Student: Which surface of the target does this antibody Fv cover?

Tutor: A patch of short strands and loops on a Rieske 2Fe-2S domain-containing protein from Cytophagales. All structures and binding outcomes here come from computer prediction, and none from measurement.

Student: The target sequence is: MEWIKIFESNDEIQTKLNQNTPFRMIIQGKSICIVMRQSVLYAFENKCPHNGETLSKGSINYLGEIVCPWHGYRFNVKTGRECAERCRDLETFPVKETEEGVFIAVTSHTL

The starting binder is: VH: EVKLHQSGAELVNPGASVKISCKAPGYTLTSPHMEWVKQRPGHGLEWIGEIHPDTGETNYNEKFKDKATFTADTSSNTAYMQLSSLTSDDSAVYYCAKDGFEYWGQGTTVTVSS VL: DIELTQSPSSMYASLGERVTITCKASQDIKKLINWFQQKPGKSPKTLIYHTHFLFDGVPSRFSGSGSGQDYSLIISSLEFEDMGIYYCLQLLELPLTFGGGTKLELK

The two are predicted to dock like this:
Amino acid sequence: MEWIKIFESNDEIQTKLNQNTPFRMIIQGKSICIVMRQSVLYAFENKCPHNGETLSKGSINYLGEIVCPWHGYRFNVKTGRECAERCRDLETFPVKETEEGVFIAVTSHTL
Amino acid sequence: EVKLHQSGAELVNPGASVKISCKAPGYTLTSPHMEWVKQRPGHGLEWIGEIHPDTGETNYNEKFKDKATFTADTSSNTAYMQLSSLTSDDSAVYYCAKDGFEYWGQGTTVTVSS
Amino acid sequence: DIELTQSPSSMYASLGERVTITCKASQDIKKLINWFQQKPGKSPKTLIYHTHFLFDGVPSRFSGSGSGQDYSLIISSLEFEDMGIYYCLQLLELPLTFGGGTKLELK
């Protein structure tokens, strides 16, 4: 598992991210959606598993779900679970916040 | 069709308490939270709060934090709302709702005698 | 708290008429708005979620639109069964808040 620095500090997070607002990043050629919710960072694939729509164009509701703008499918940002299990879960990625910066692991754990 | 079943109408004295039940059907719903809503005659809908049945986590509208108490019994798929220290302002229809308000109970009328 | 202001508070309309009900939020709610219909003596019924998605079984004469702070529910051709009270609800943040309602009556 390779950790990649995506932010230098907590001050950078506060400058670039708003609570409950999707933020898109390209990390190792992957489009990743970053969401800050209750001051915790979550990261997941930026493509809807149902139809490939860009999830960072969607909205985060009061339940902590990203709402896909095409068909309204809702995915939990922590677990990736689609609310009705109509399709596969979003791939989620670990994020760690350290004194040295904020890191993400986008490398798959499966072989 | 998903149907939430609420307990029957209540006629109660001022200062008393009442406990309303809301039973989810026997099949699994994907959303964990049960929502509670108040509707007084001539008034709109007010969100009272919510409970996560599995964890017991609650969120209350500040207006109702000293009025309502939520509990749940996951073995029976039933959520409860207790209303305490009843006054005439508590006379209303109370609804439960689930899955982001996609499903609603039939309502429970509470009447506080004058 | 996010305030939702519905307009009009009540109205009369004829069969076949196009009806528009508006909901203005006190801040950008990111299209996180649902619309409900409540018929007399009944619980609310979901019509539309996330601005414009029709809930299962809702007739296609219902539609929704909007962004930012300004949202609308539209009935393209009013029918007898559409009488009732209509509510909007914001789902962006707690506490959840409803609009004041719009009572729709047939002439």

Numbering is sequential along each chain, with H: and L: marking the binder's heavy and light chains. Each design is compared with the parent sequence, the best so far.

The first design changes L:leucine 92 to methionine and L:leucine 96 to tyrosine, in CDR-L3. L:Leu92 grazes the target's Ile60, Asn61 and Tyr62, while L:Leu96 rests against Tyr62. Do these edits affect binding?

Tutor: Yes, they are predicted to weaken it greatly, leaving no reliable pose. A bulky tyrosine may crowd the target's Tyr62, though either edit could be responsible.

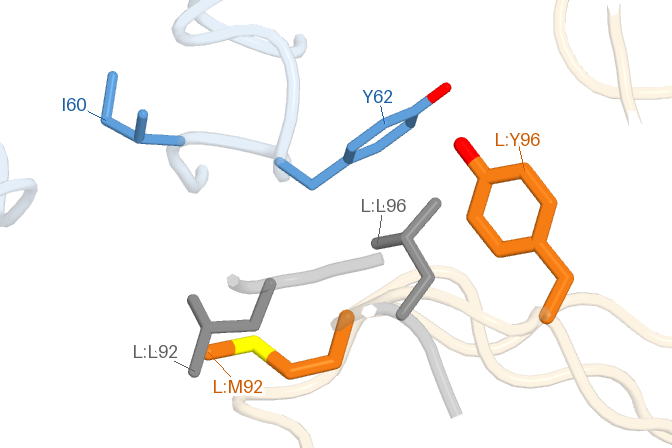
L:Leucine 92 to methionine and L:leucine 96 to tyrosine by target Ile60 and Tyr62, with old side chains gray, new ones orange and target residues blue. Throughout, dashed lines are the polar contacts of just the one model drawn; only those that persist from model to model count as bonds in the text.

Student: Next come H:serine 31 to glutamine in CDR-H1 and H:glycine 100 to alanine in CDR-H3. The serine brushes the target's Leu63, the glycine its Tyr62 and Arg74. Would this swap improve our hit?

Tutor: Yes, a predicted improvement, and both edits enter the parent sequence. H:Gln31 makes no steady contact, H:Ala100 lightly touches all those residues, and H:Asp99 gains a salt bridge to the target's Arg74. Alanine may steady the loop, but the edits' contributions cannot be separated.

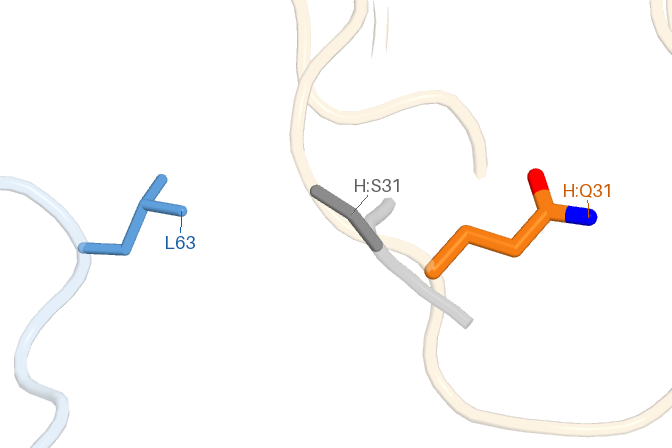
H:Serine 31 to glutamine, with target Leu63.

Student: In CDR-H1, H:Leu29 skims the target's Arg81 and Glu85. What affinity change is expected for H:leucine 29 to valine?

Tutor: None to speak of is expected, so we keep leucine. Valine has no stable contact, and there was probably little to lose.

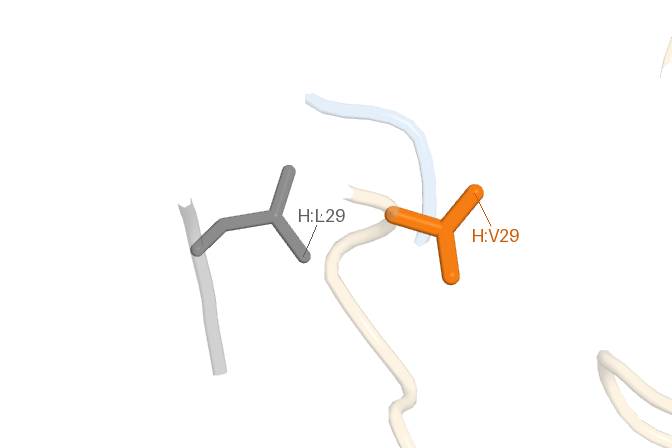
H:Leucine 29 to valine, with the old binder laid onto the new pose and no target residue near enough to draw.

Student: L:Leu32 in CDR-L1 lies against the target's Ser59 and Asn61, and L:Phe53 in CDR-L2 against its Trp70, His71 and Gly72. How would you label L:leucine 32 to glutamine with L:phenylalanine 53 to isoleucine?

Tutor: Strongly detrimental in the prediction, with no credible placement on the target. A polar amide may replace leucine's packing poorly, but this pair alone cannot assign blame.

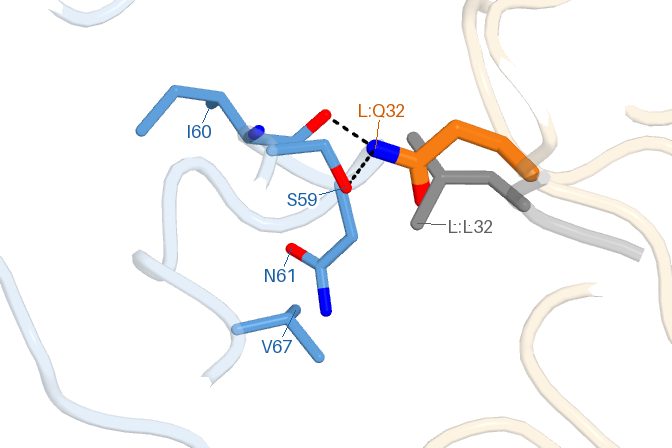
L:Leucine 32 to glutamine, with target Ser59, Ile60, Asn61 and Val67.

Student: Assume we change H:leucine 29 to isoleucine, where leucine just reaches the target's Arg81 and Glu85. Is binding predicted to drop?

Tutor: No, it is predicted to stay level, and the parent sequence stands. Like valine, isoleucine finds no lasting contact, suggesting a peripheral position.

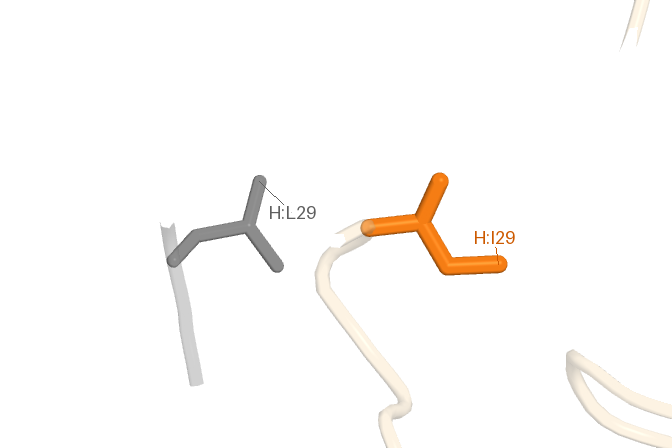
H:Leucine 29 to isoleucine, with the old binder overlaid on the new pose and no target residue within drawing range.

Student: L:Leu94 in CDR-L3 sits against the target's Tyr62. Does L:leucine 94 to arginine do anything to binding?

Tutor: Yes, it strengthens predicted binding and is carried forward. Arginine still packs against Tyr62 and adds a hydrogen bond to its backbone, while H:Gln31 settles against the target's Glu65. Its long stem and polar tip apparently outweigh the like charge of the target's nearby Arg37.

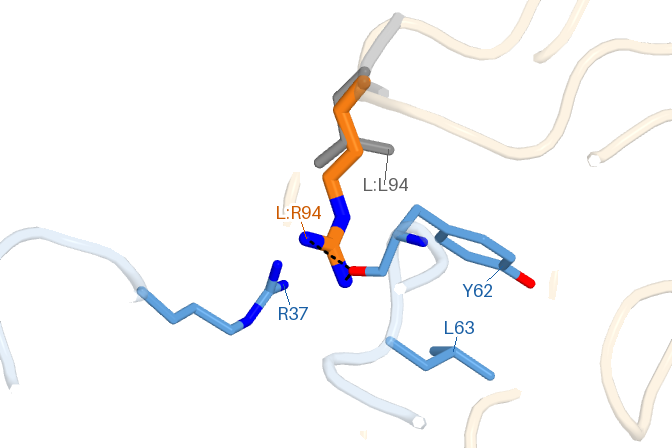
L:Leucine 94 to arginine, with target Arg37, Tyr62 and Leu63.

Student: H:Leu29 now grazes the target's Cys83, and L:Glu93 in CDR-L3 its Tyr62. Would H:leucine 29 to tyrosine with L:glutamate 93 to methionine improve on the parent sequence?

Tutor: No, the prediction is a lateral change, and neither is kept. H:Tyr29 leans on the target's Glu85, while L:Met93 still only brushes Tyr62. Both positions seem marginal.

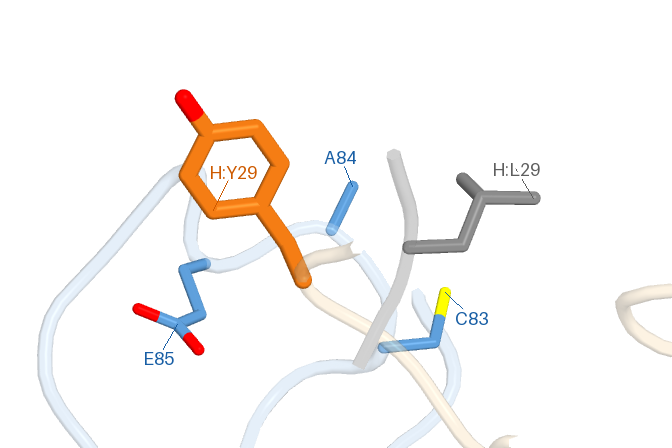
H:Leucine 29 to tyrosine, with target Cys83, Ala84 and Glu85.

Student: H:His33 in CDR-H1 packs against the target's Leu63. What should we expect of affinity with H:histidine 33 to tyrosine?

Tutor: No appreciable change is expected, so histidine stays. Tyrosine makes the same contact, suggesting that either ring covers this leucine adequately.

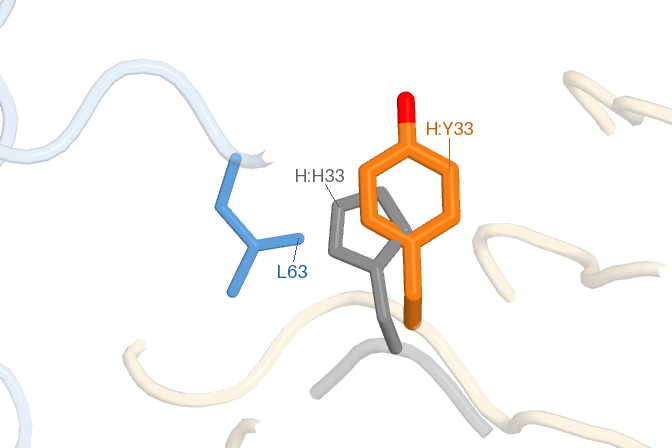
H:Histidine 33 to tyrosine, with target Leu63.

Student: Consider L:leucine 32 to tyrosine with L:leucine 91 to asparagine. L:Leu32 covers the target's Ser59 and Asn61; L:Leu91, in CDR-L3, packs against its Tyr62 and shares a backbone-to-backbone hydrogen bond with it. Beneficial, detrimental or neutral?

Tutor: Predicted to be severely detrimental, with no dependable pose. Tyrosine may be too large, or asparagine too polar to cushion the target's ring, or both.

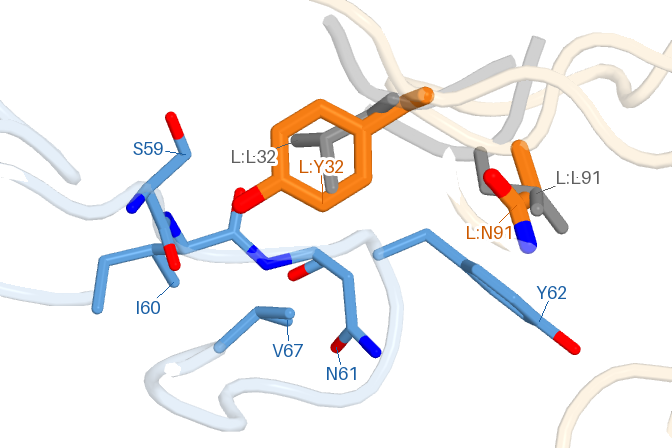
L:Leucine 32 to tyrosine and L:leucine 91 to asparagine, with target Ser59, Ile60, Asn61, Tyr62 and Val67.

Student: Suppose we introduce H:leucine 29 to phenylalanine, replacing that faint touch on the target's Cys83. Does predicted binding fall?

Tutor: No, it is predicted to hold level, so we keep the parent sequence. Phenylalanine has no steady contact. H:Pro32 gains packing against the target's Leu63 while H:Gln31 loses its packing against Glu65, perhaps an even trade.

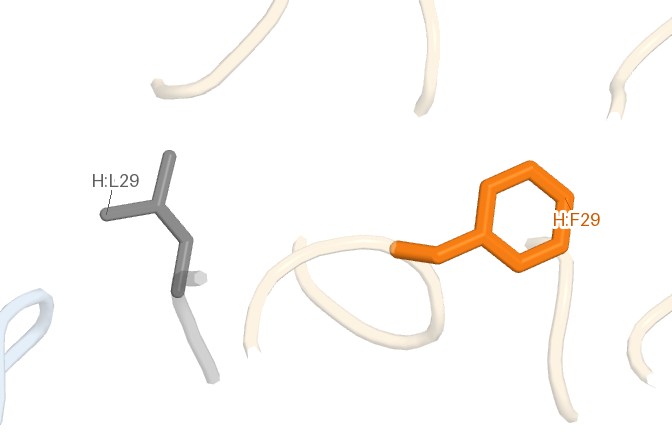
H:Leucine 29 to phenylalanine, with the old binder laid onto the new pose and no target residue close enough to show.

Student: L:Leu91 and L:Arg94 both pack against the target's Tyr62 and hydrogen-bond to its backbone, the arginine lying near its Arg37. Does L:leucine 91 to asparagine with L:arginine 94 to lysine alter binding?

Tutor: Yes, predicted binding weakens sharply, and no convincing pose emerges. L:Asn91 recurs in designs that fare this badly, suggesting a need for hydrophobic packing there, although lysine may contribute.

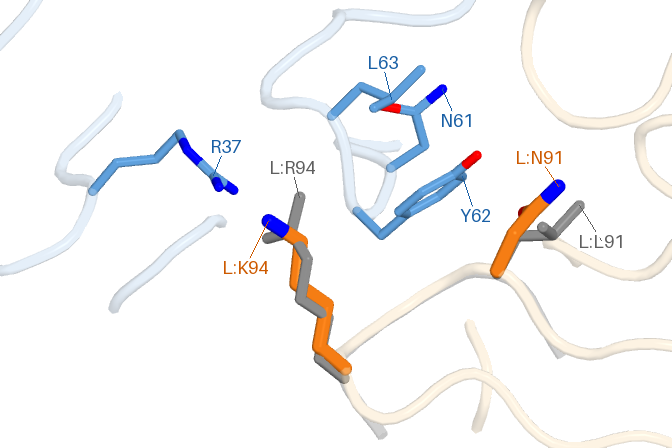
L:Leucine 91 to asparagine and L:arginine 94 to lysine, with target Arg37, Asn61, Tyr62 and Leu63.

Student: With L:Arg94 present and H:Leu29 brushing the target's Cys83, would H:leucine 29 to isoleucine now be an improvement?

Tutor: No, it is another predicted sideways move and is left behind. Isoleucine now rests against the target's Glu85, but as with tyrosine, that contact seems worth little.

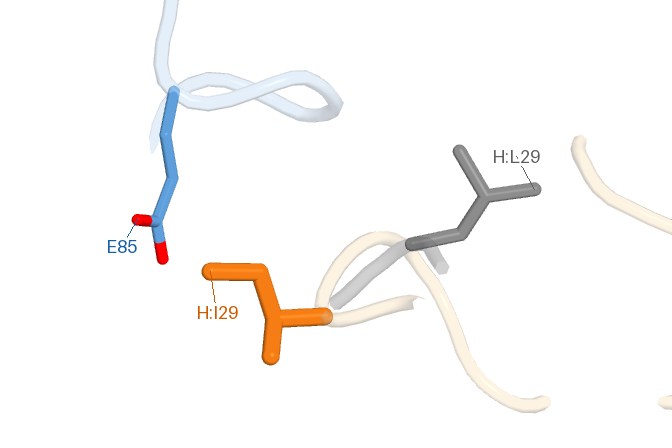
H:Leucine 29 to isoleucine, with target Glu85 and the old binder laid onto the new pose.

Student: H:Asp99 in CDR-H3 forms a salt bridge with the target's Arg74. What is the expected affinity change for H:aspartate 99 to asparagine?

Tutor: An expected increase, and asparagine joins the parent sequence. A hydrogen bond to Arg74 replaces the salt bridge. The contacts alone do not explain the gain; perhaps a neutral side chain sheds its water more cheaply.

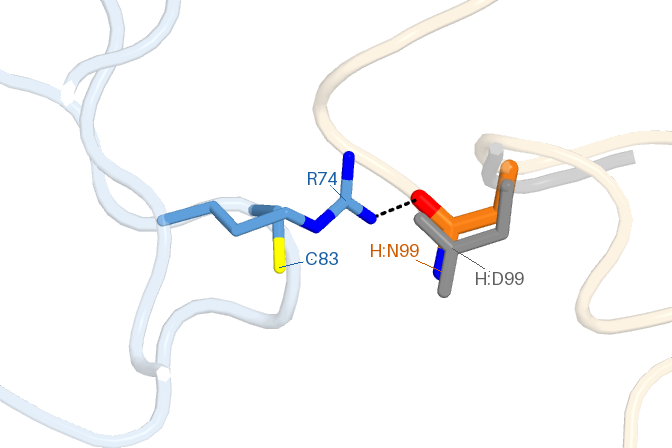
H:Aspartate 99 to asparagine, with target Arg74 and Cys83.

Student: H:Gln31 now packs against the target's Leu63 and Glu65, hydrogen-bonding to the latter, and H:Asn99 bonds to its Arg74. Which label fits H:glutamine 31 to asparagine with H:asparagine 99 to methionine?

Tutor: Neutral, by prediction, so neither is adopted. H:Asn31 keeps the Leu63 packing and the Glu65 hydrogen bond. H:Met99 bonds to Arg74 through its backbone and packs against the target's Cys83 and Ala84. This too suggests that H:99 needs no charge.

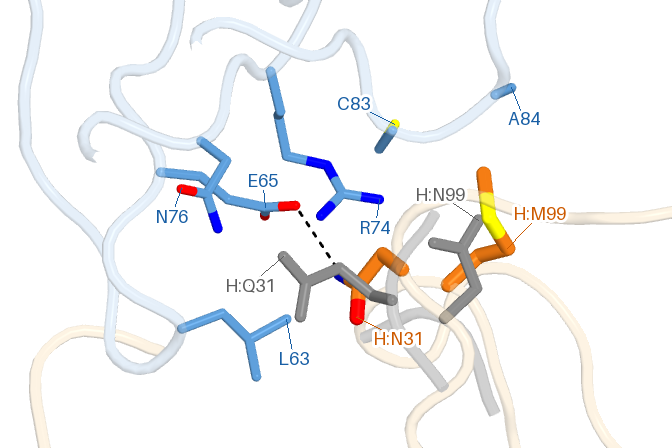
H:Glutamine 31 to asparagine and H:asparagine 99 to methionine, with target Leu63, Glu65, Arg74, Asn76, Cys83 and Ala84.

Student: H:His52 in CDR-H2 has no steady contact, while L:Phe53 lies across the target's Trp70, His71 and Gly72. With H:histidine 52 to asparagine and L:phenylalanine 53 to isoleucine, is binding predicted to drop?

Tutor: No, it is predicted to rise, and both are kept. H:Asn52 likewise lacks steady contact, and L:Ile53 packs only against His71. However, H:Thr30 gains a hydrogen bond to the backbone of the target's Ala84, and H:Gln31 a backbone-to-backbone bond with its Cys83. The binder may seat better, through either edit. Since L:Ile53 is tolerated here, L:Gln32 is the likelier culprit in their earlier pairing.

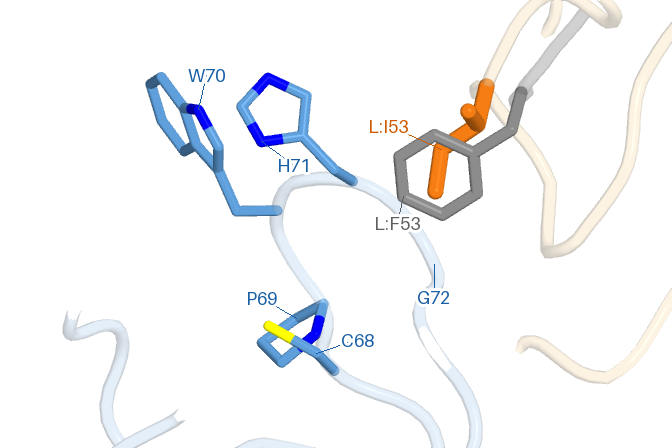
L:Phenylalanine 53 to isoleucine, with target Cys68, Pro69, Trp70, His71 and Gly72.

Student: H:Phe101 in CDR-H3 grazes the target's Tyr62, and L:Leu32 packs against its Ser59 and Asn61. Does H:phenylalanine 101 to tryptophan with L:leucine 32 to arginine change binding?

Tutor: Yes, the prediction is much weaker binding without a trustworthy pose, so both are discarded. Every design replacing L:Leu32 fares this way, hinting at a snug hydrophobic fit, though tryptophan could also crowd the interface.

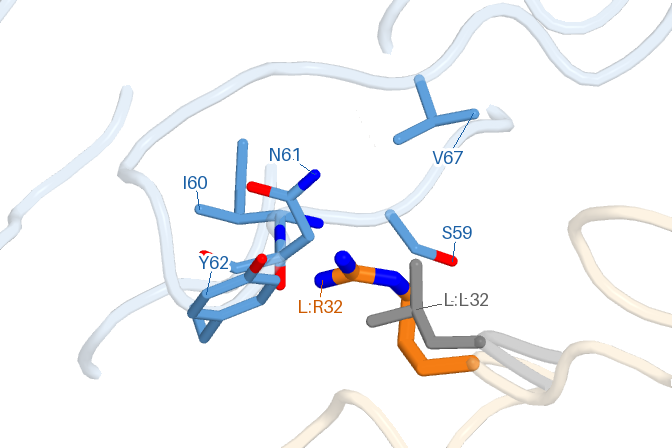
L:Leucine 32 to arginine, laid onto the earlier design's pose, with target Ser59, Ile60, Asn61, Tyr62 and Val67.

Student: Which design is best overall?

Tutor: The one carrying H:Gln31, H:Asn52, H:Asn99, H:Ala100, L:Ile53 and L:Arg94. It is predicted to bind far better than the start, with a confidently modelled interface.

Its sequence is: VH: EVKLHQSGAELVNPGASVKISCKAPGYTLTQPHMEWVKQRPGHGLEWIGEINPDTGETNYNEKFKDKATFTADTSSNTAYMQLSSLTSDDSAVYYCAKNAFEYWGQGTTVTVSS VL: DIELTQSPSSMYASLGERVTITCKASQDIKKLINWFQQKPGKSPKTLIYHTHILFDGVPSRFSGSGSGQDYSLIISSLEFEDMGIYYCLQLLERPLTFGGGTKLELK

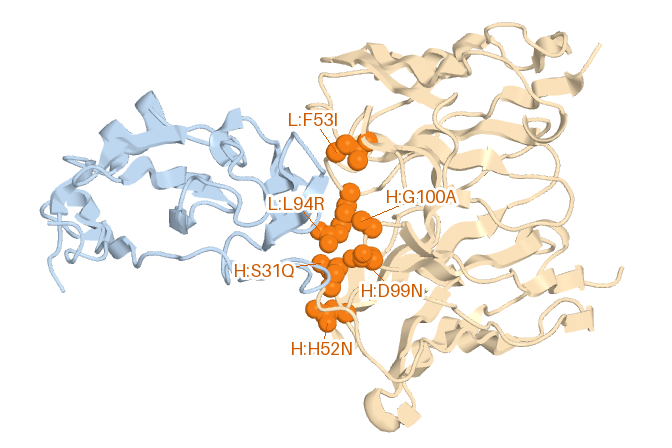
The whole final complex, with the target pale blue, the binder pale orange and side chains differing from the start as orange spheres.

Student: What does this target want from a binder?

Tutor: The predictions favor enclosing the target's Tyr62 with hydrophobic L:Leu91 and L:Leu96, a hydrogen bond from H:Glu35, and backbone bonds from L:Leu91 and L:Leu92. At L:94, arginine supplies both packing and a hydrogen bond. Alongside, L:Leu32 covers the target's Ser59 and Asn61.

On the heavy chain, they favor small polar H:Thr30 bonding to the target's backbone from Glu82 to Ala84, an amide at H:31 for its Glu65, a ring at H:33 for its Leu63, and an uncharged partner at H:99 for its Arg74. H:29 accepts varied hydrophobic side chains without gain, and L:53 need not be aromatic.

They argue against larger or more polar replacements for L:Leu32, L:Leu91 and L:Leu96, with the caution that each appears only alongside another edit.